# Fitting a nanobody to ribosomal protein bL9

A site built from exposed β-strands poses two chemical problems at once. Its backbone offers hydrogen bonds that demand precise alignment, while its side chains mix greasy surfaces with charges that are costly to pull out of water. The target here, the bacterial large ribosomal subunit protein bL9, presented such a site to a 125-residue nanobody. All structures and binding effects below were computed, and none is an experimental finding.

Target sequence: MKVILCENVPNLGEMGSTVKVAEGYARNYLLPRKMAVPAESDSAKQIEHEMRIIKRREEKHRAEMTELAKKIEALTIEFTMRAGEEDKLFGSVTAAQIAEGLAEKGYQVDRKNIHIEEPIRTLGIFTVPAKLAKGVEANIKVWVKKLEEEATE

Starting nanobody: QVQLQESGGGTVQPGGSLKLSCSAAPELTFSTRILGWFRQAPGQEREFVAGIFKSDDSTYYADSVKGRFTISRDNAMNAVYLQMNSVKAEDTAVYYCAADSRSSMILSHRYWAYWGQGTQVTVSS

Structure prediction before any mutation:
Amino acid sequence: MKVILCENVPNLGEMGSTVKVAEGYARNYLLPRKMAVPAESDSAKQIEHEMRIIKRREEKHRAEMTELAKKIEALTIEFTMRAGEEDKLFGSVTAAQIAEGLAEKGYQVDRKNIHIEEPIRTLGIFTVPAKLAKGVEANIKVWVKKLEEEATE
Amino acid sequence: QVQLQESGGGTVQPGGSLKLSCSAAPELTFSTRILGWFRQAPGQEREFVAGIFKSDDSTYYADSVKGRFTISRDNAMNAVYLQMNSVKAEDTAVYYCAADSRSSMILSHRYWAYWGQGTQVTVSS
């Protein structure tokens, strides 16, 4: 029996896919739980329409995020921090601080999508990936500069 | 064992220009590495001058040289350059070429894996 899945079903398929299953499995499990509909039904046509709309919205969002990524990659987010011996910071630059720096430039990126692989604990220019959407990342340039104190007598 | 080779050093008058070059054998591929120029004046620590990233060729400069020096690379020639314009007496130093495989550019010289022997630049009237 051919059915169209209404949700992702482990070991069977993804939402919107057409799969061939045993009639008993469809009639006693998938159909009653609304996990699938018969492939040649009016409900199947509605699901295919809805999946097309969802896919189109995803593609538009991804395209918008790709353009955003280009704008973010043109930036350098600067931090001026105190550094000790060998240009080592007394702390580190965090994903929260990077997100705040982006927000000051007008860009909203959730800190949980900013991935610092190794702690930023030295002066330098660091490349930090941020996930903006499925398949879209921006490599943020983060420049950690030394805080220069005023000259004293 | 030195793996990078600088050239183009010499004496130049204040306000003048000089172009430094650095290359390496093909086994040390510049296109997959960050590249940088450092300098060391007598009695000073080796300091960062300019750097260029491997993936997008973005460039970064020490504040003391920004607007006057330009770093560039030629991956086909396996080379990196430093164009020094409007030079000052303070630019007098031994200039070193450096390369590293990191994706981030740490300014401390001790984090860079490959170095040349240096080339002297002297700014004098």

Residues are numbered sequentially along each chain, without an antibody numbering scheme.

In the starting model, the nanobody's CDR3 loop ran along target residues 122 to 127, with binder Met105 and Leu107 making backbone hydrogen bonds to target Ile125 and Leu123. Binder Arg110 formed a salt bridge with target Glu86. From CDR2, Phe53 lay against target Ile125 and Lys141, Tyr60 met Thr76, Ile125 and Trp143, and Asp56 paired with Lys141. This design served as the first lead.

Variant 1. Met105Ile tightened the nanobody's predicted grip on the target. Both residues at this CDR3 position rested against target Ile125 and hydrogen-bonded to its backbone, so the contacts alone did not explain the gain. Isoleucine is β-branched and favors an extended backbone, which may have steadied the pairing. The variant became the current lead.

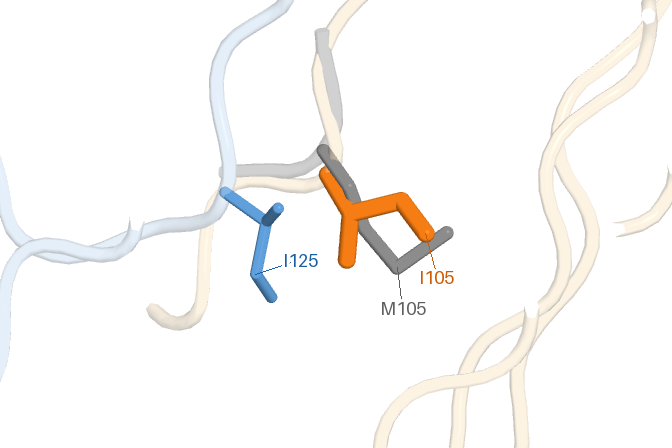
Met105Ile beside target Ile125, with the old side chain in gray, the new one in orange and the target in blue. In every panel, a dashed line is a polar contact in that particular model; only those that persist from model to model count as bonds in the text.

Variant 2. The computed verdict on Arg110Tyr with Tyr111His was greatly reduced binding. The new CDR3 residues still touched target Glu86 and Thr122, respectively, but binder Tyr60 lost its packing against target Thr76. Removing a positive charge beside a glutamate may have hurt, although the two replacements could not be judged separately. Neither was kept.

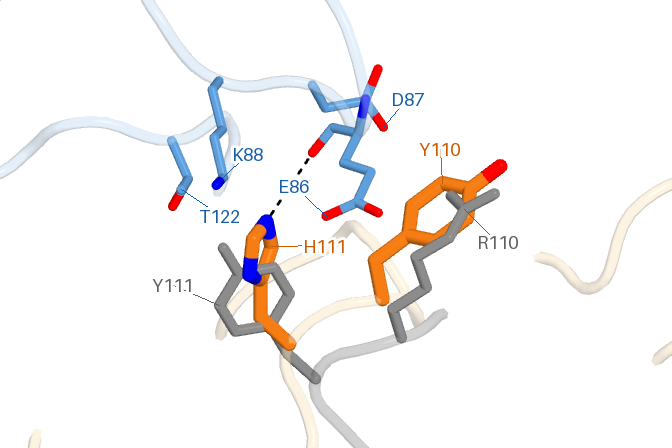
Arg110Tyr and Tyr111His with target Glu86, Asp87, Lys88 and Thr122.

Variant 3. With Ser108Arg, recognition of the target was predicted to improve. The short CDR3 serine had only grazed target Glu86 and Asp87, whereas arginine lay against both and formed a salt bridge with Glu86. Its reach and charge probably suited this acidic pair. Nearby, binder Ile106 took over from Tyr111 against target Thr122, and binder Arg110 lost its packing against Glu86 while keeping its salt bridge. This became the current lead.

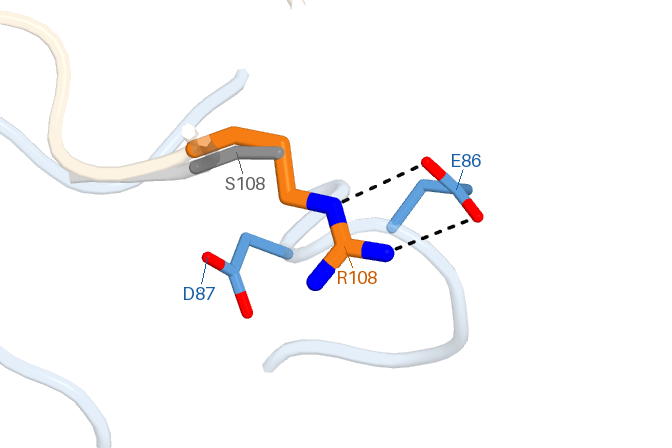
Ser108Arg with target Glu86 and Asp87.

Variant 4. For Ile106Tyr, the model returned essentially unaltered binding. Tyrosine met target Thr122 and Phe126 as isoleucine had, and binder Tyr111 regained contact with Thr122. This CDR3 position apparently had room for a ring but gained little from it, so isoleucine stayed.

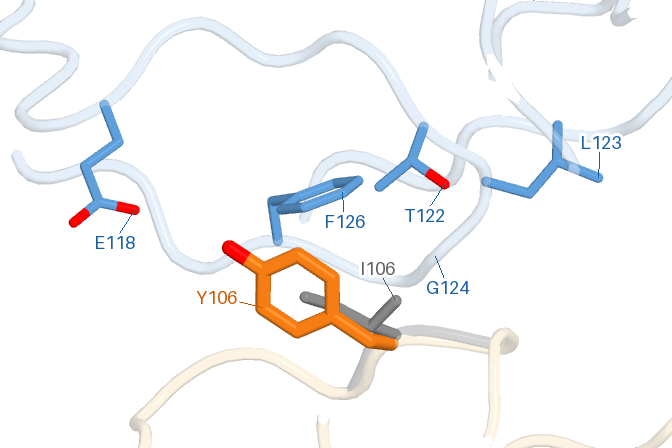
Ile106Tyr among target residues including Glu118, Thr122 and Phe126.

Variant 5. Ser104Leu sent predicted binding sharply downward. The CDR3 serine had sat against target Phe126 and hydrogen-bonded to the backbone of Thr127, but with leucine the nanobody could not be placed reliably. A bulkier side chain unable to form hydrogen bonds plausibly fitted poorly beside that backbone. The lead was unchanged.

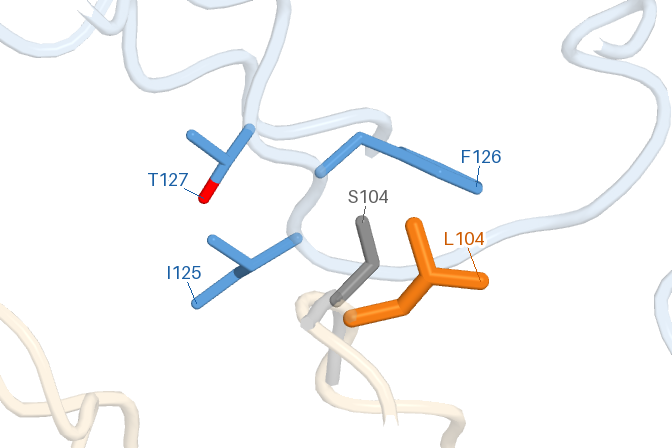
Ser104Leu with target Ile125, Phe126 and Thr127.

Variant 6. The Ser103Val variant's predicted affinity was roughly maintained. Both residues made a hydrogen bond to target Thr127 through the CDR3 backbone, which may be why the side chain mattered little. Valine was not carried forward.

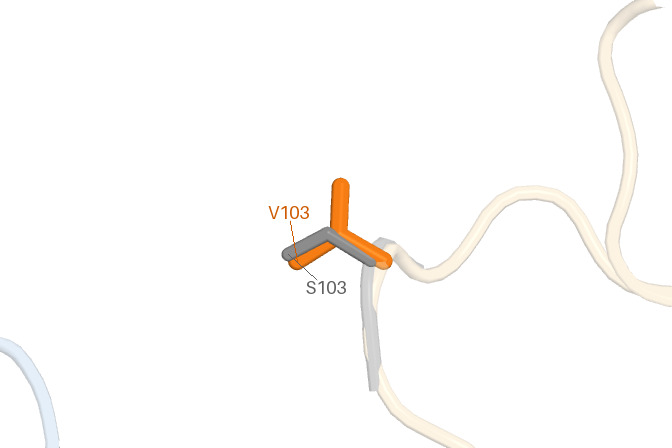
Ser103Val, with no target residue near enough to be drawn.

Variant 7. Tyr60Arg with Leu107Pro loosened the modelled grip severely. In CDR2, Tyr60 had hydrogen-bonded to target Thr76 and leaned on Ile125 and Trp143, while Leu107 in CDR3 had contacted Leu123 and Gly124. The variant gave no trustworthy bound structure. Arginine removed an aromatic ring, and proline, lacking a backbone NH, may have broken the pairing with Leu123. Either could have been responsible, and both were dropped.

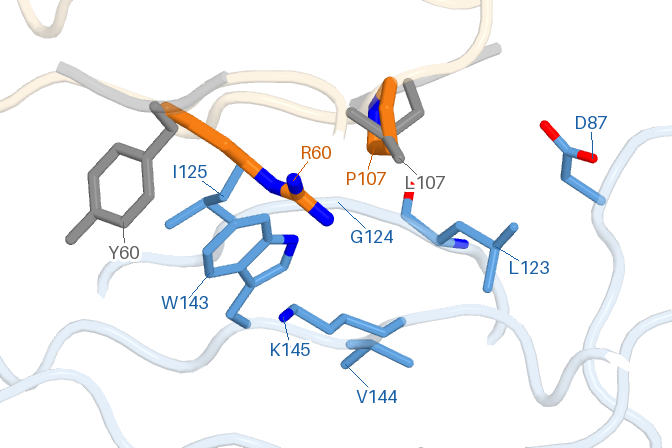
Tyr60Arg and Leu107Pro laid onto the earlier design's pose, near target Leu123, Gly124, Ile125 and Trp143.

Variant 8. The computed verdict on Arg110Thr was largely unchanged binding. Arginine's salt bridge to target Glu86 disappeared, threonine found no lasting contact, and its CDR3 neighbor Arg108 also lost its bridge to Glu86. Those ion pairs seemed to add little, perhaps because water competed for the charges. The lead retained Arg110.

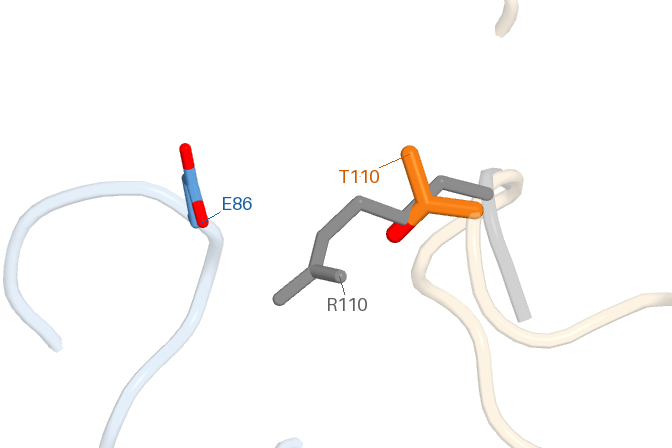
Arg110Thr with target Glu86.

Variant 9. With Ile105His, recognition was expected to deteriorate greatly. Isoleucine had supplied both packing and backbone pairing at target Ile125, and histidine left the binding arrangement uncertain. A polar ring was probably a poor substitute for a nonpolar chain in this part of CDR3. Isoleucine stayed.

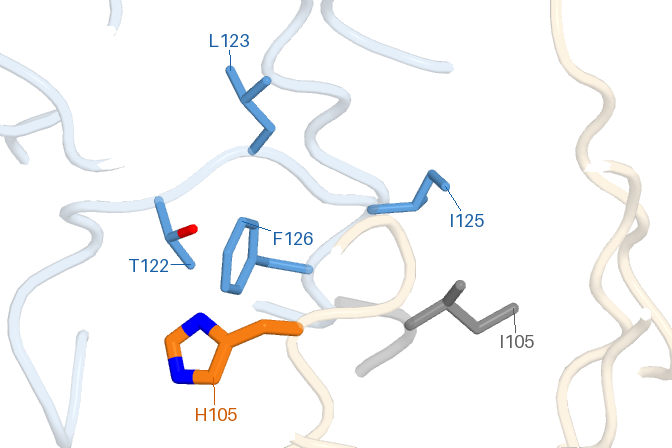
Ile105His laid onto the earlier design's pose, with target Thr122, Leu123, Ile125 and Phe126.

Variant 10. For Phe53Ile with Ser58Asn, both in CDR2, the model returned strongly impaired binding. Position 53 kept its contact with target Lys141 but lost Ile125, while position 58 only brushed Lys141 before and after. Elsewhere, binder Tyr60 and Ser104 lost their hydrogen bonds, and binder Ile106 came away from target Phe126. Losing the ring may have unsettled the wider interface, but neither replacement was tested alone. The pair was discarded.

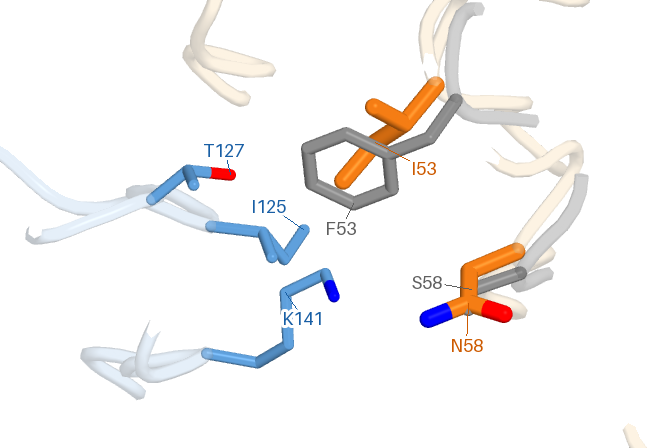
Phe53Ile and Ser58Asn with target Ile125, Thr127 and Lys141.

Variant 11. Ser104Phe drove predicted binding steeply downward. Serine's contacts with target Phe126 and Thr127 gave way to a complex that could not be modelled with confidence. As with leucine, the likely trouble was nonpolar bulk where a hydrogen bond had been. The lead stood.

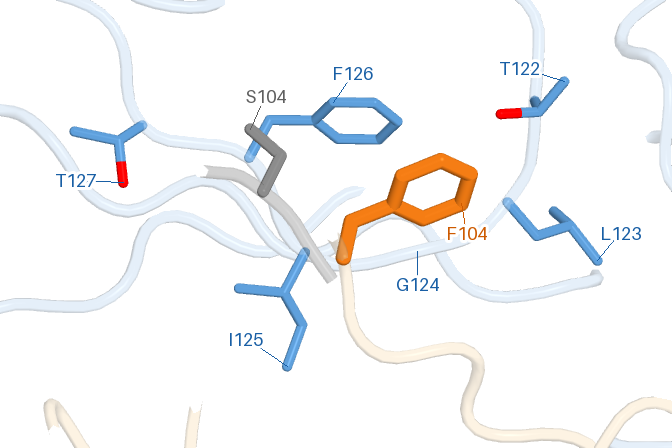
Ser104Phe beside the target stretch from Thr122 to Thr127.

Variant 12. With Ser103Thr and Ser104Asn together, predicted affinity increased. In CDR3, position 103 lost its hydrogen bond to target Thr127 and made no steady contact, while Asn104 preserved both the packing against Phe126 and the bond to the Thr127 backbone. Binder framework residue Asp63 also gained a salt bridge with target Lys145. Asparagine's amide could offer the hydrogen bonding that leucine and phenylalanine lacked, though the gain could not be assigned to either replacement. Both entered the current lead.

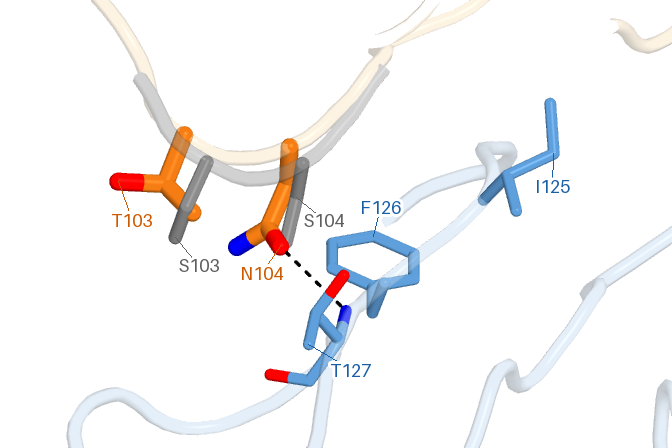
Ser103Thr and Ser104Asn with target Ile125, Phe126 and Thr127.

Variant 13. Arg108Ala loosened the predicted grip. Alanine scarcely reached target Glu86 and Asp87, giving up arginine's packing and salt bridge. Like the original serine, it seemed too short to connect CDR3 to the acidic pair. Arginine stayed.

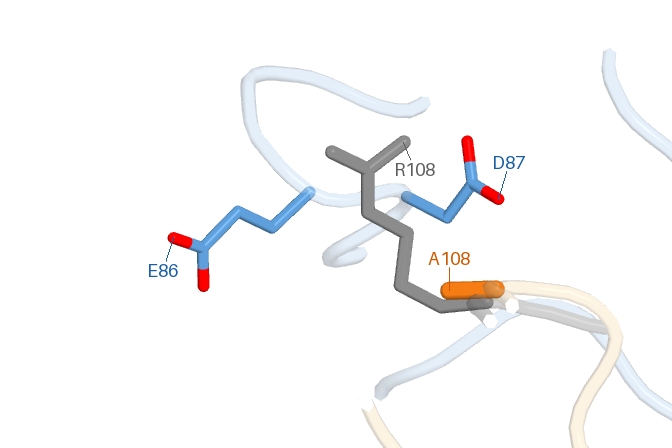
Arg108Ala with target Glu86 and Asp87.

Variant 14. The computed verdict on Arg108Lys was about the same binding. Lysine still lay against target Glu86 and Asp87, although without the salt bridge. This suggested that a long, positive side chain mattered more than one particular ion pair. The lead kept arginine.

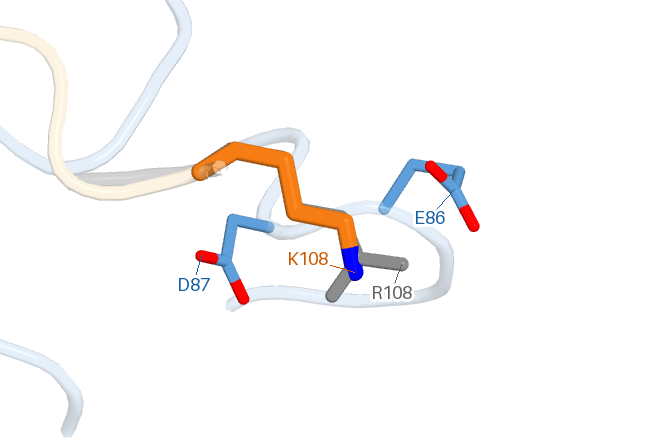
Arg108Lys with target Glu86 and Asp87.

Variant 15. With Ile105Asn, recognition was predicted to deteriorate badly. Asparagine hydrogen-bonded to the backbone of target Leu123 and Ile125, but packed against Gly124 and Phe126 instead of Ile125, and the nanobody shifted. New contacts appeared, including one from binder Asn104 to target Glu118, while Asn104's bond to Thr127 and the bridge from binder Asp63 to target Lys145 were lost. The new polar contacts apparently could not replace the nonpolar fit, and the variant was set aside.

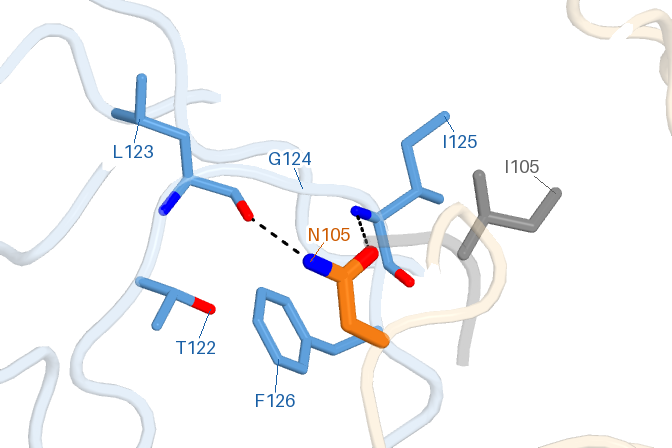
Ile105Asn beside the target stretch from Thr122 to Phe126.

Variant 16. For Tyr60Lys, the model returned severely impaired binding. The CDR2 tyrosine had hydrogen-bonded to target Thr76 and nestled against it, Ile125, Lys141 and Trp143. With lysine, no dependable placement emerged. A flexible, positive chain probably could not cover that surface as the ring had, especially beside target Lys141. Tyrosine stayed.

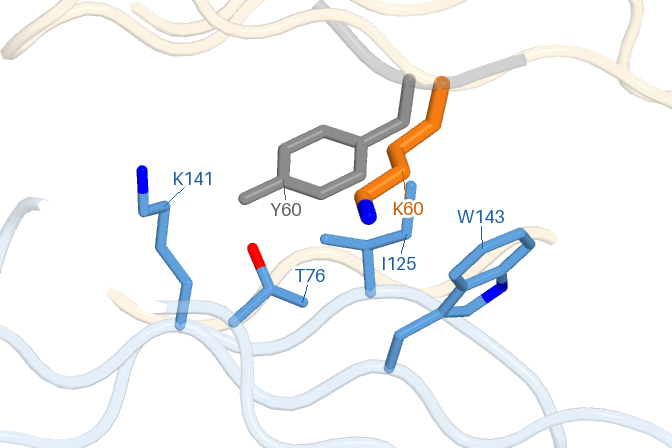
Tyr60Lys with target Thr76, Ile125, Lys141 and Trp143.

The best design overall was variant 12, carrying Ser103Thr, Ser104Asn, Met105Ile and Ser108Arg. Its predicted binding was far better than that of the starting nanobody, and its interface was modelled with confidence.

Final nanobody: QVQLQESGGGTVQPGGSLKLSCSAAPELTFSTRILGWFRQAPGQEREFVAGIFKSDDSTYYADSVKGRFTISRDNAMNAVYLQMNSVKAEDTAVYYCAADSRTNIILRHRYWAYWGQGTQVTVSS

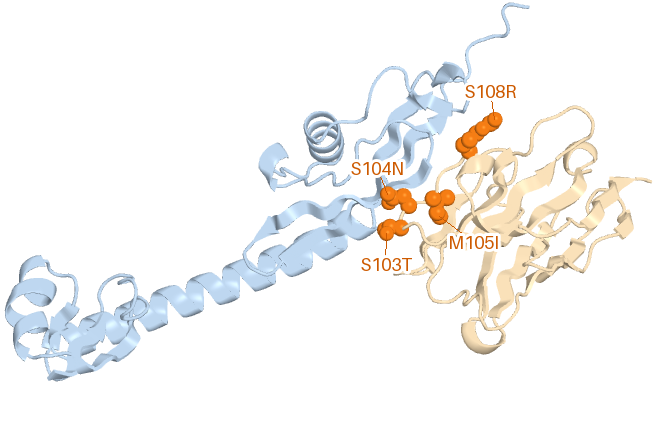
The final complex, with the target in pale blue, the nanobody in pale orange and side chains that differ from the start as orange spheres.

For this target, the predictions favored a CDR3 that paired its backbone with target Leu123 and Ile125 through binder positions 107 and 105. Position 105 did best with nonpolar isoleucine, and position 104 with a compact hydrogen-bonding residue, serine or asparagine. Position 108 favored arginine or lysine, long and positive enough to meet target Glu86 and Asp87. In CDR2, the predictions supported keeping Tyr60 and, less certainly, Phe53 against the surface around target Ile125. Binder positions 103, 106 and 110 tolerated the single replacements tried. The models disfavored nonpolar bulk at 104, polar side chains at 105, short ones at 108, positive ones at 60 and possibly proline at 107, which was tested only in a pair.